# Side-chain swaps in a minibinder against a sensory transduction regulator

The target is a sensory transduction regulator from Beutenbergiaceae.

Target sequence: MRRSDRPGADDDASPDGAGREGARAPVGPASDAPAASTPDVEAGAVTDTGETVPADEIVLPVTRDRIAASLHRRGYRYLVDERGDLCGLWAYRFFSFAVVRDQVLQVRGRWSRQGSIERLWEILAFTDGWNRERRHPKCYVRVHDDGRVHVLTEVSLPVRTGLSDTQIDHHLAVGLAGGGLVFDALDELYPDPALSQDPS

Starting binder: DIFDELVEKIKNAKTEEEYEKYKKQYIDAALDYFRKEENIPATKEEVERTFNLAAQLYHLFRKQFPNFFEFMLYIILQVQ

The two are predicted to dock like this:
């Protein structure tokens, strides 16, 4: 019996206790209403010469709320994982977005499928080859105790001095696109048997 | 509804054959729903891919969705 293909098979075999979510969950999938706290930033700022700086070019500290706003501007519905980090699915690949210690904005991707330990050598050859030939994203594997092999991508940007909204938008797009390229290559190397129309 | 009923059959399947049978029924019903009720031009392959991914991830996001089918809908819309 394959457990990875069952809804909720990992967590519980029985229905959850009813109504225990007395408080509404935190902000769920993206809505048109980001957090109500509005910074004092206007649609632009006026320079000493009287010229305005467009609001999306103002450099500010990178926060989770600003990352969420970036996803929302692109029409993406985000999720929140158990650690409180923003994540979601793009073209069937799982991506997460975090600011680590206020220093680094990370976009991490995970291949929608998994390898087995029997293919680990081939998968490592793929990720090592990618990392040797490409600056971004970094690719790596995670081997689990049950022999599942996950393939992951990461693009990291130092953000100690802050970013503009345009820069956040660009970095998220680069991380999503870069991860997509890696995972497209993996899907070509290991075609998904679930997409086969013939049994063999 | 039909989706909740089929999910319970999938969860309780005792053999690989039962699992694949109910999974196929679920995918066929979801494909029909996406095309007719949501005007999503999904292929059967995309719906099966969506199901497999949802099955892996749903336990992490159960509180953010009313049910498994709504998580499927989220995934397929993010592909479009």
């Amino acid at each position: 019996m394959r457990r990875s293909d069952r809804p909720g098979a990992d967590d519980d075999a029985s229905p959850d206790g009813a109504g225990r979510e007395g408080a509404r969950a935190p902000v769920g999938p993206a809505s048109d209403a980001p957090a109500a706290s509005t910074p004092d930033v206007e649609a632009g700022a006026v320079t000493d010469t009287g010229e305005t700086v467009p609001a999306d070019e103002i450099v500010l500290p990178v926060t989770r709320d600003r990352i969420a706003a970036s996803l929302h501007r692109r029409g993406y519905r985000y999720l929140v994982d158990e650690r409180g980090d923003l994540c979601g699915l793009w073209a069937y690949r799982f991506f997460s977005f975090a600011v680590v210690r206020d220093q680094v904005l990370q976009v991490r991707g995970r291949w929608s499928r998994q390898g087995s330990i029997e293919r680990l050598w081939e998968i490592l050859a793929f990720t090592d080859g990618w990392n040797r030939e490409r600056r971004h994203p970094k690719c790596y594997v995670r081997v689990h105790d049950d022999g599942r092999v996950h393939v992951l991508t990461e693009v990291s940007l130092p953000v100690r001095t802050g970013l503009s909204d345009t820069q956040i938008d660009h970095h998220l797009a680069v991380g999503l696109a870069g991860g997509g390229l890696v995972f497209d290559a993996l899907d070509e190397l290991y075609p998904d048997p679930a997409l086969s129309q013939d049994p063999s | 509804d039909i989706f909740d009923e089929l999910v319970e059959k999938i969860k309780n399947a005792k053999t690989e054959e039962e699992y694949e049978k109910y999974k196929k029924q679920y995918i066929d019903a979801a494909l029909d729903y996406f095309r007719k009720e949501e005007n999503i031009p999904a292929t059967k392959e995309e719906v099966e891919r969506t199901f497999n991914l949802a099955a892996q991830l749903y336990h992490l996001f159960r509180k953010q969705f009313p049910n498994f089918f709504e998580f499927m809908l989220y995934i397929i819309l993010q592909v479009q």

All structures and outcomes here come from computation, and none from experiment.

## Leucine in place of Phe65

The binder's Phe65, in a loop, rests on the target's Arg77 and Leu79. This mutant is predicted to bind more weakly than the starting design, which remains the incumbent. The binder shifts, and leucine only grazes target Leu79, perhaps lacking the ring's reach.

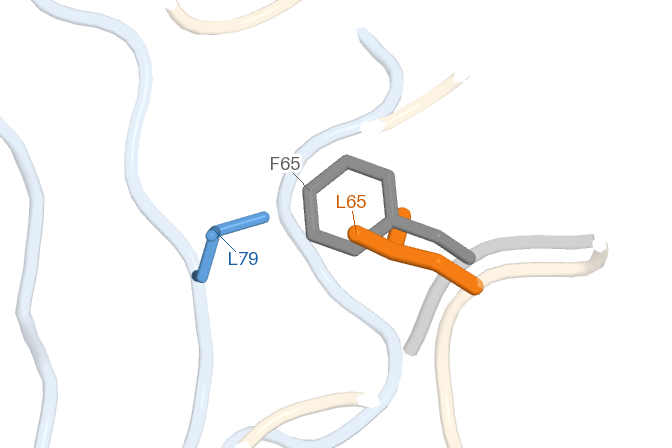
Leucine (orange) in place of Phe65 (gray), with the target's Leu79 (blue). Only one of the repeated predictions is pictured each time, with dashes for its possible hydrogen bonds; only those that persist from model to model count as bonds in the text.

## Tyrosine in place of Leu57

Leu57, in the binder's third helix, lies against target Leu89. With this swap, binding is presumably reduced. Tyrosine reaches the target's Phe94 and hydrogen-bonds to its Arg110, but the binder moves and its Tyr74 leaves target Leu89, a loss that may outweigh the gain.

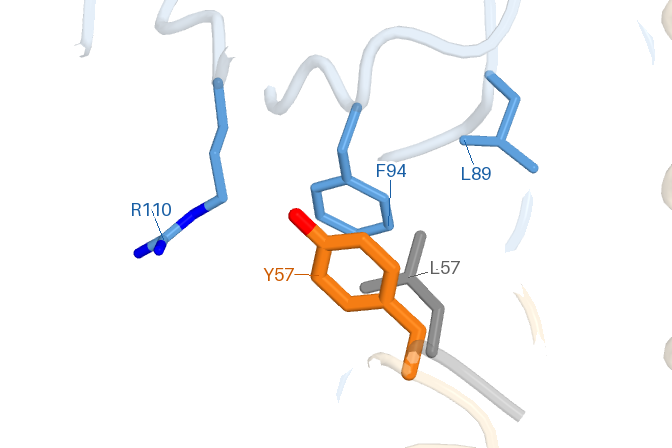
Tyrosine in place of Leu57, with target Leu89, Phe94 and Arg110.

## Glutamine in place of Glu46, phenylalanine in place of Tyr58

In the same helix, Glu46 makes a backbone hydrogen bond to target Tyr92, and Tyr58 brushes target Gly8. The pair renders the modelled binder less sticky. Gln46 keeps the bond, Phe58 has no lasting contact, and binder Leu57 loses target Leu89. Neither swap can be blamed separately.

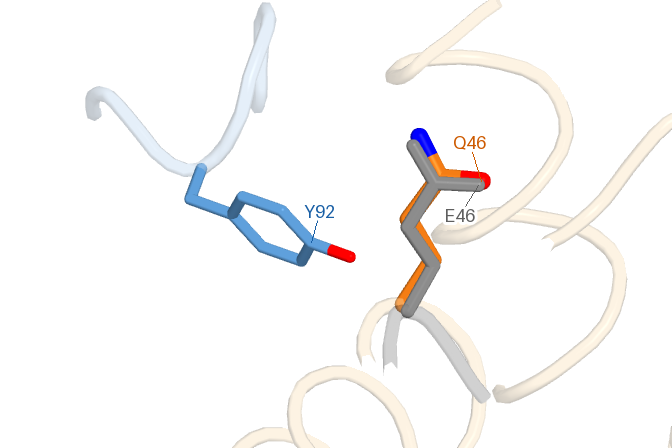
Glutamine in place of Glu46, with target Tyr92.

## Tryptophan in place of Glu46

This swap alters only the binder's Glu46, with its backbone bond to target Tyr92. The prediction is affinity-reducing. Tryptophan covers target Tyr92 and Ala194, but the bond disappears and binder Tyr74 releases target Arg77. The bulky ring may push the binder out of register.

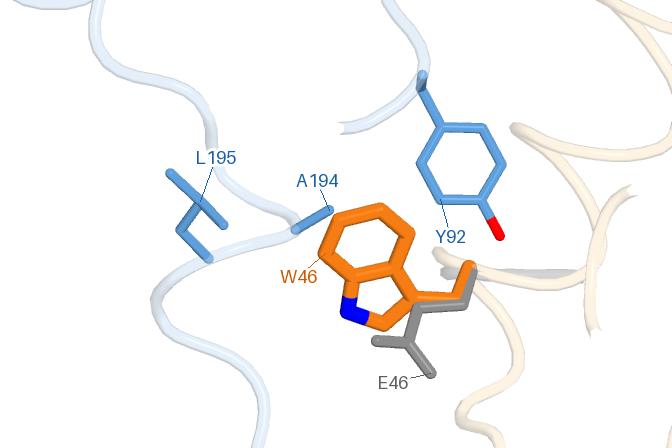
Tryptophan in place of Glu46, with target Tyr92, Ala194 and Leu195.

## Glutamine in place of Phe71

Phe71, in the binder's fourth helix, only skims target Leu79 and Leu89. The mutant probably binds far worse, and no reliable placement on the target emerges. Such light contacts hardly explain this; the ring may support the binder's own fold.

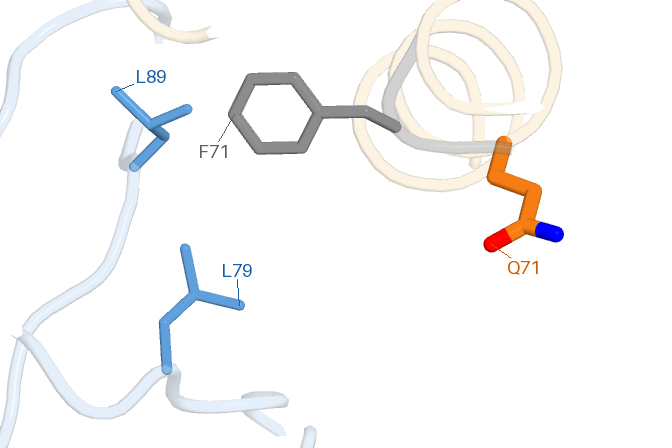
Glutamine in place of Phe71, laid onto the earlier pose, with target Leu79 and Leu89.

## Methionine in place of Val7, phenylalanine in place of Tyr74

First-helix Val7 touches target Pro7. Fourth-helix Tyr74 lies on target Arg77, Leu79 and Leu89, hydrogen-bonding to the Arg77 and Leu89 backbones. With both swaps in, predicted affinity is lower. Met7 keeps its partner, while Phe74, lacking a hydroxyl, loses the bonds and Leu89. That is a plausible cause, though not an isolated one.

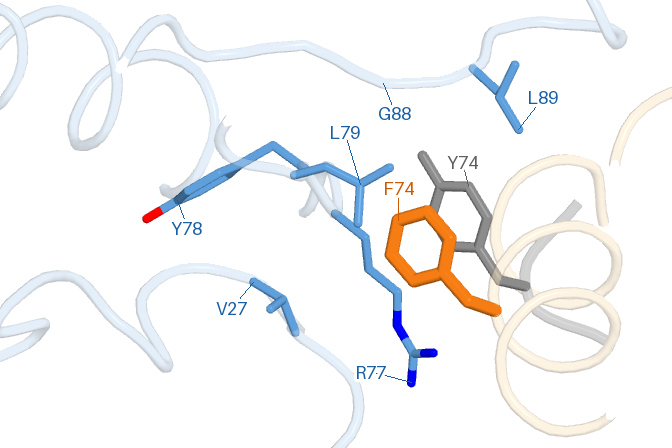
Phenylalanine in place of Tyr74, with target residues including Arg77, Tyr78, Leu79 and Leu89.

## Glutamine in place of Glu46, tyrosine in place of Leu57

The binder's Glu46 bonds to target Tyr92, and its Leu57 touches target Leu89. Together the swaps are predicted to strengthen binding, and this mutant becomes the incumbent. In a shifted pose, Gln46 adds a hydrogen bond to the target's Ala194 backbone, while Tyr57 meets target Ala13 and bonds to Arg110. Tyrosine alone fared worse, so the benefit seems to depend on context.

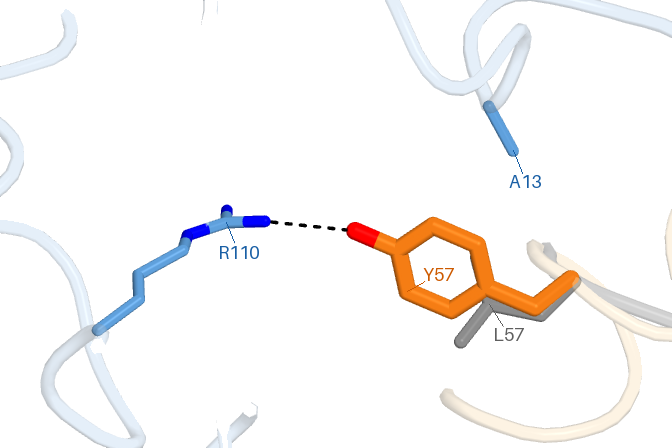
Tyrosine in place of Leu57, with target Ala13 and Arg110.

## Leucine in place of Tyr57, methionine in place of Ile75

The binder's Tyr57 contacts target Ala13 and Arg110; its fourth-helix Ile75 sits on target Leu89 and Tyr92. With these swaps, binding is presumably much reduced. Leu57 moves to target Phe94 and cannot bond to Arg110, and Met75 keeps only Leu89. Binder Leu53 and Tyr74 both leave target Leu89, suggesting that the hydrophobic center loosens.

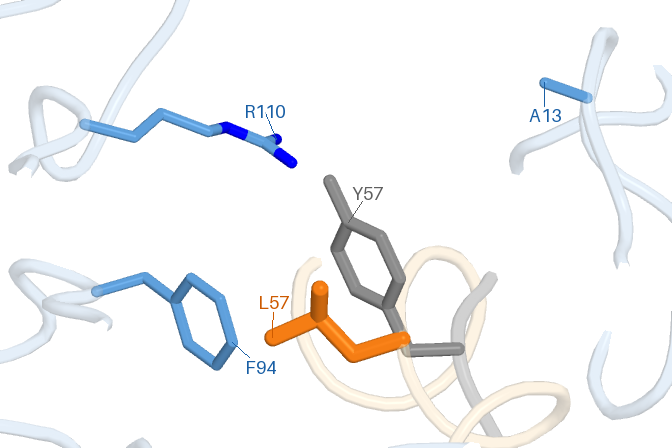
Leucine in place of Tyr57, with target Ala13, Phe94 and Arg110.

## Glutamate in place of Lys11, leucine in place of Gln64

First-helix Lys11 makes a backbone hydrogen bond to target Arg6, and loop residue Gln64 bonds to the target's Val80 backbone. The swaps make the binder less sticky in the model. Glu11 loses contact, and Leu64 lies against target Gly19, Arg20, Glu21 and Leu79. Either lost bond could matter.

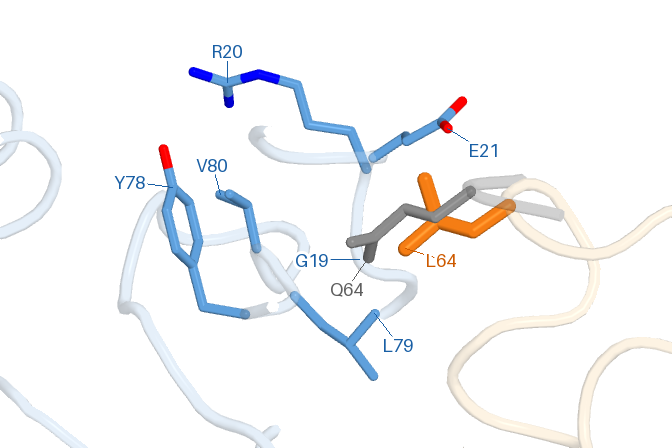
Leucine in place of Gln64, with target Gly19, Arg20, Glu21, Tyr78, Leu79 and Val80.

## Arginine in place of Glu20

Glu20, in the binder's second helix, makes no consistent target contact. The swap is predicted to be affinity-enhancing and joins the incumbent. Arginine makes none either, although the pose adjusts and binder Phe71 settles on target Leu89. Any effect is probably indirect, perhaps through overall charge.

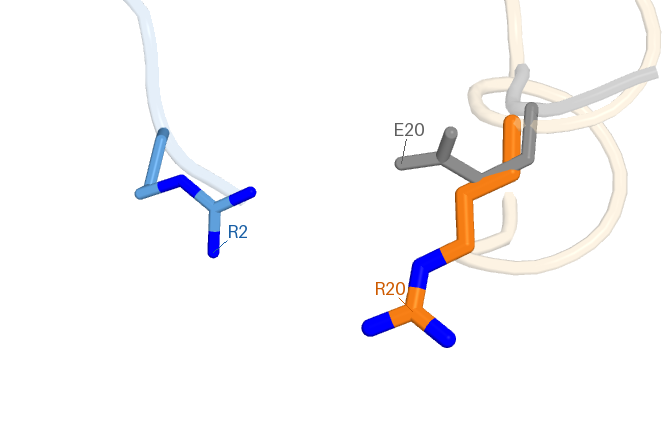
Arginine in place of Glu20, with target Arg2.

## Aspartate in place of Thr15, leucine in place of Gln64

The binder's loop residue Thr15 stays clear of the target, while its Gln64 touches target Val80 and bonds to that backbone. This mutant probably binds far worse. Asp15 stays clear too, Leu64 again forfeits the bond, and binder Gln46 loses target Ala194. Both Leu64 mutants suggest a polar residue belongs here, though neither isolates it.

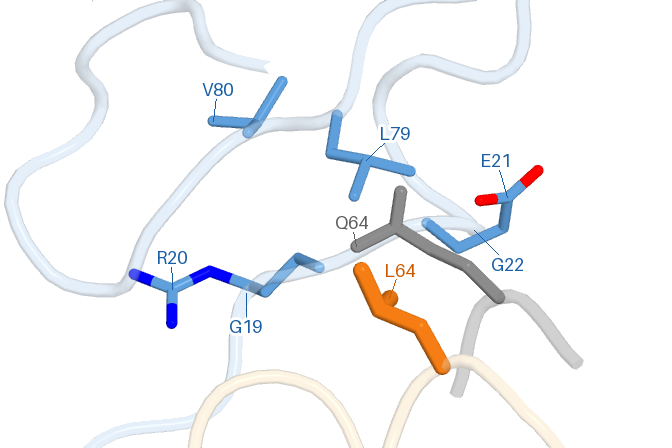
Leucine in place of Gln64, with target Gly19 through Gly22, Leu79 and Val80.

## Phenylalanine in place of Leu53, methionine in place of Ile76

Third-helix Leu53 nestles against target Leu89 and Tyr92; fourth-helix Ile76 grazes that tyrosine. Once both are replaced, expected affinity is lower. Phe53 adds target Arg93, but Met76 loses contact and binder Tyr74 loses its bonds to the target backbone. The larger ring may crowd the interface.

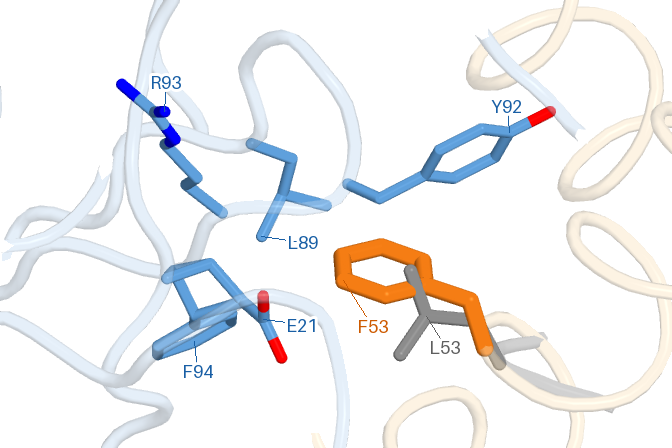
Phenylalanine in place of Leu53, with target Glu21, Leu89, Tyr92, Arg93 and Phe94.

## Alanine in place of Val79

Val79, at the end of the binder's fourth helix, leans on target Tyr92. The swap is predicted to strengthen binding and is carried forward. Alanine keeps that contact, and binder Gln46 now packs there too. A smaller side chain may ease the fit, although binder Thr50 and Tyr57 lose hydrogen bonds to target Tyr92 and Arg110, respectively.

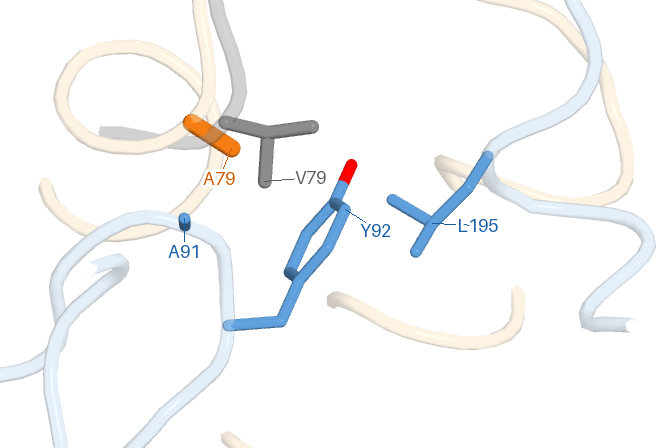
Alanine in place of Val79, with target Ala91, Tyr92 and Leu195.

## Arginine in place of Phe61, alanine in place of Phe68

The binder's loop residue Phe61 spans target Leu79, Val80, Asp81, Cys87 and Phe94; fourth-helix Phe68 touches target Pro7. With this pair, binding is presumably reduced. Arg61 barely engages the patch, and Ala68 moves to target Pro15 and Asp16. A charged chain likely substitutes poorly for a ring on this largely nonpolar surface, though either swap may contribute.

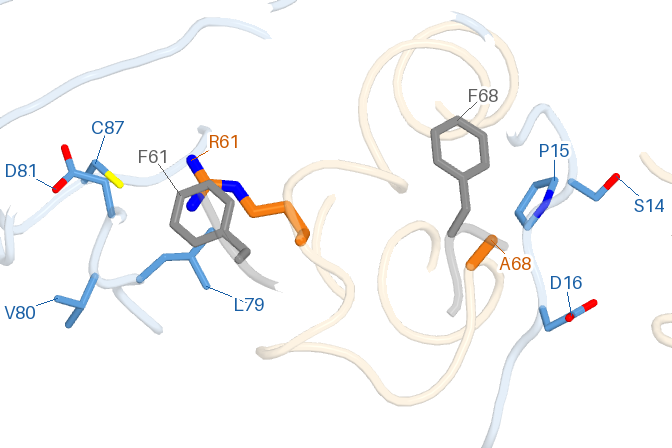
Arginine in place of Phe61 and alanine in place of Phe68, with target Ser14 through Asp16, Leu79 through Asp81, and Cys87.

## Proline in place of Arg62, glutamate in place of Gln64

In the binder's loop, Arg62 bonds to the target's Gly8 backbone and forms a salt bridge with its Asp11, while Gln64 bonds to target Val80. The swaps make the modelled binder stickier, giving a new incumbent. Pro62 has no regular contact; Glu64 keeps the Val80 backbone bond and packs against target Leu79. Proline may stiffen the loop, but the credit cannot be divided.

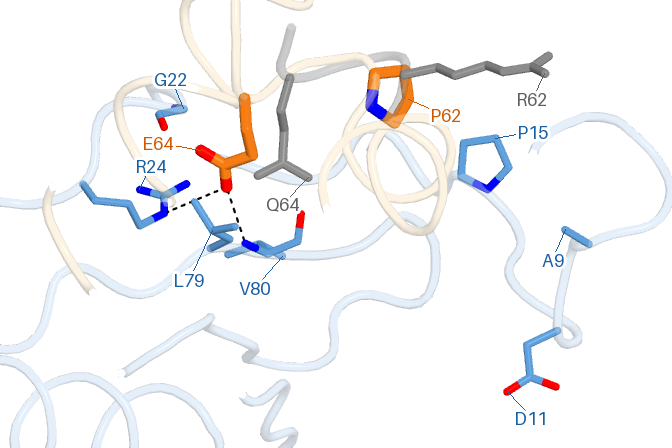
Proline in place of Arg62 and glutamate in place of Gln64, with target residues including Asp11, Leu79 and Val80.

## What the target wants from a binder

The best design carries Arg20, Gln46, Tyr57, Pro62, Glu64 and Ala79. It is predicted to bind far better than the start, with a confidently modelled interface.

Final binder: DIFDELVEKIKNAKTEEEYRKYKKQYIDAALDYFRKEENIPATKEQVERTFNLAAQYYHLFPKEFPNFFEFMLYIILQAQ

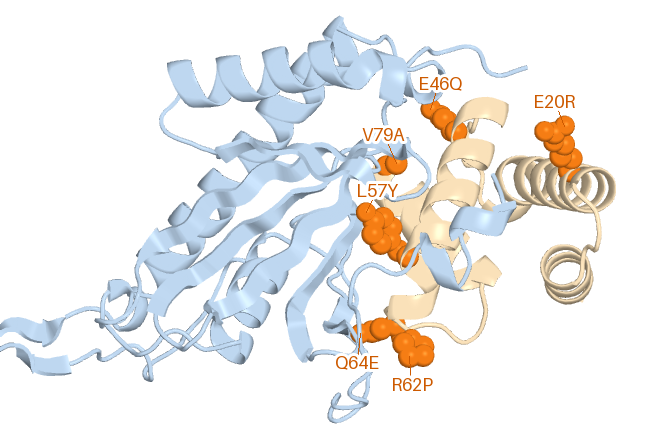
The final complex, with the target pale blue, the binder pale orange and changed side chains as orange spheres.

The predictions favor hydrophobic cover for the target's Leu79, Leu89, Tyr92 and Phe94. The binder supplies rings at 61, 65 and 71, aliphatic chains at 53 and 75, and a small residue at 79. Its Tyr74 appears central, combining packing with hydrogen bonds to the target backbone; mutants that disturb those bonds consistently fare worse.

Around this center, the predictions favor a polar binder residue at 64 for target Val80, here glutamate beside Pro62. They also favor Gln46 and Tyr57 as a pair, reaching target Ala194 and Arg110. They disfavor replacing the binder's interface rings with smaller or polar side chains, and adding bulk at 46 or perhaps 53, where new contacts come at the expense of established ones.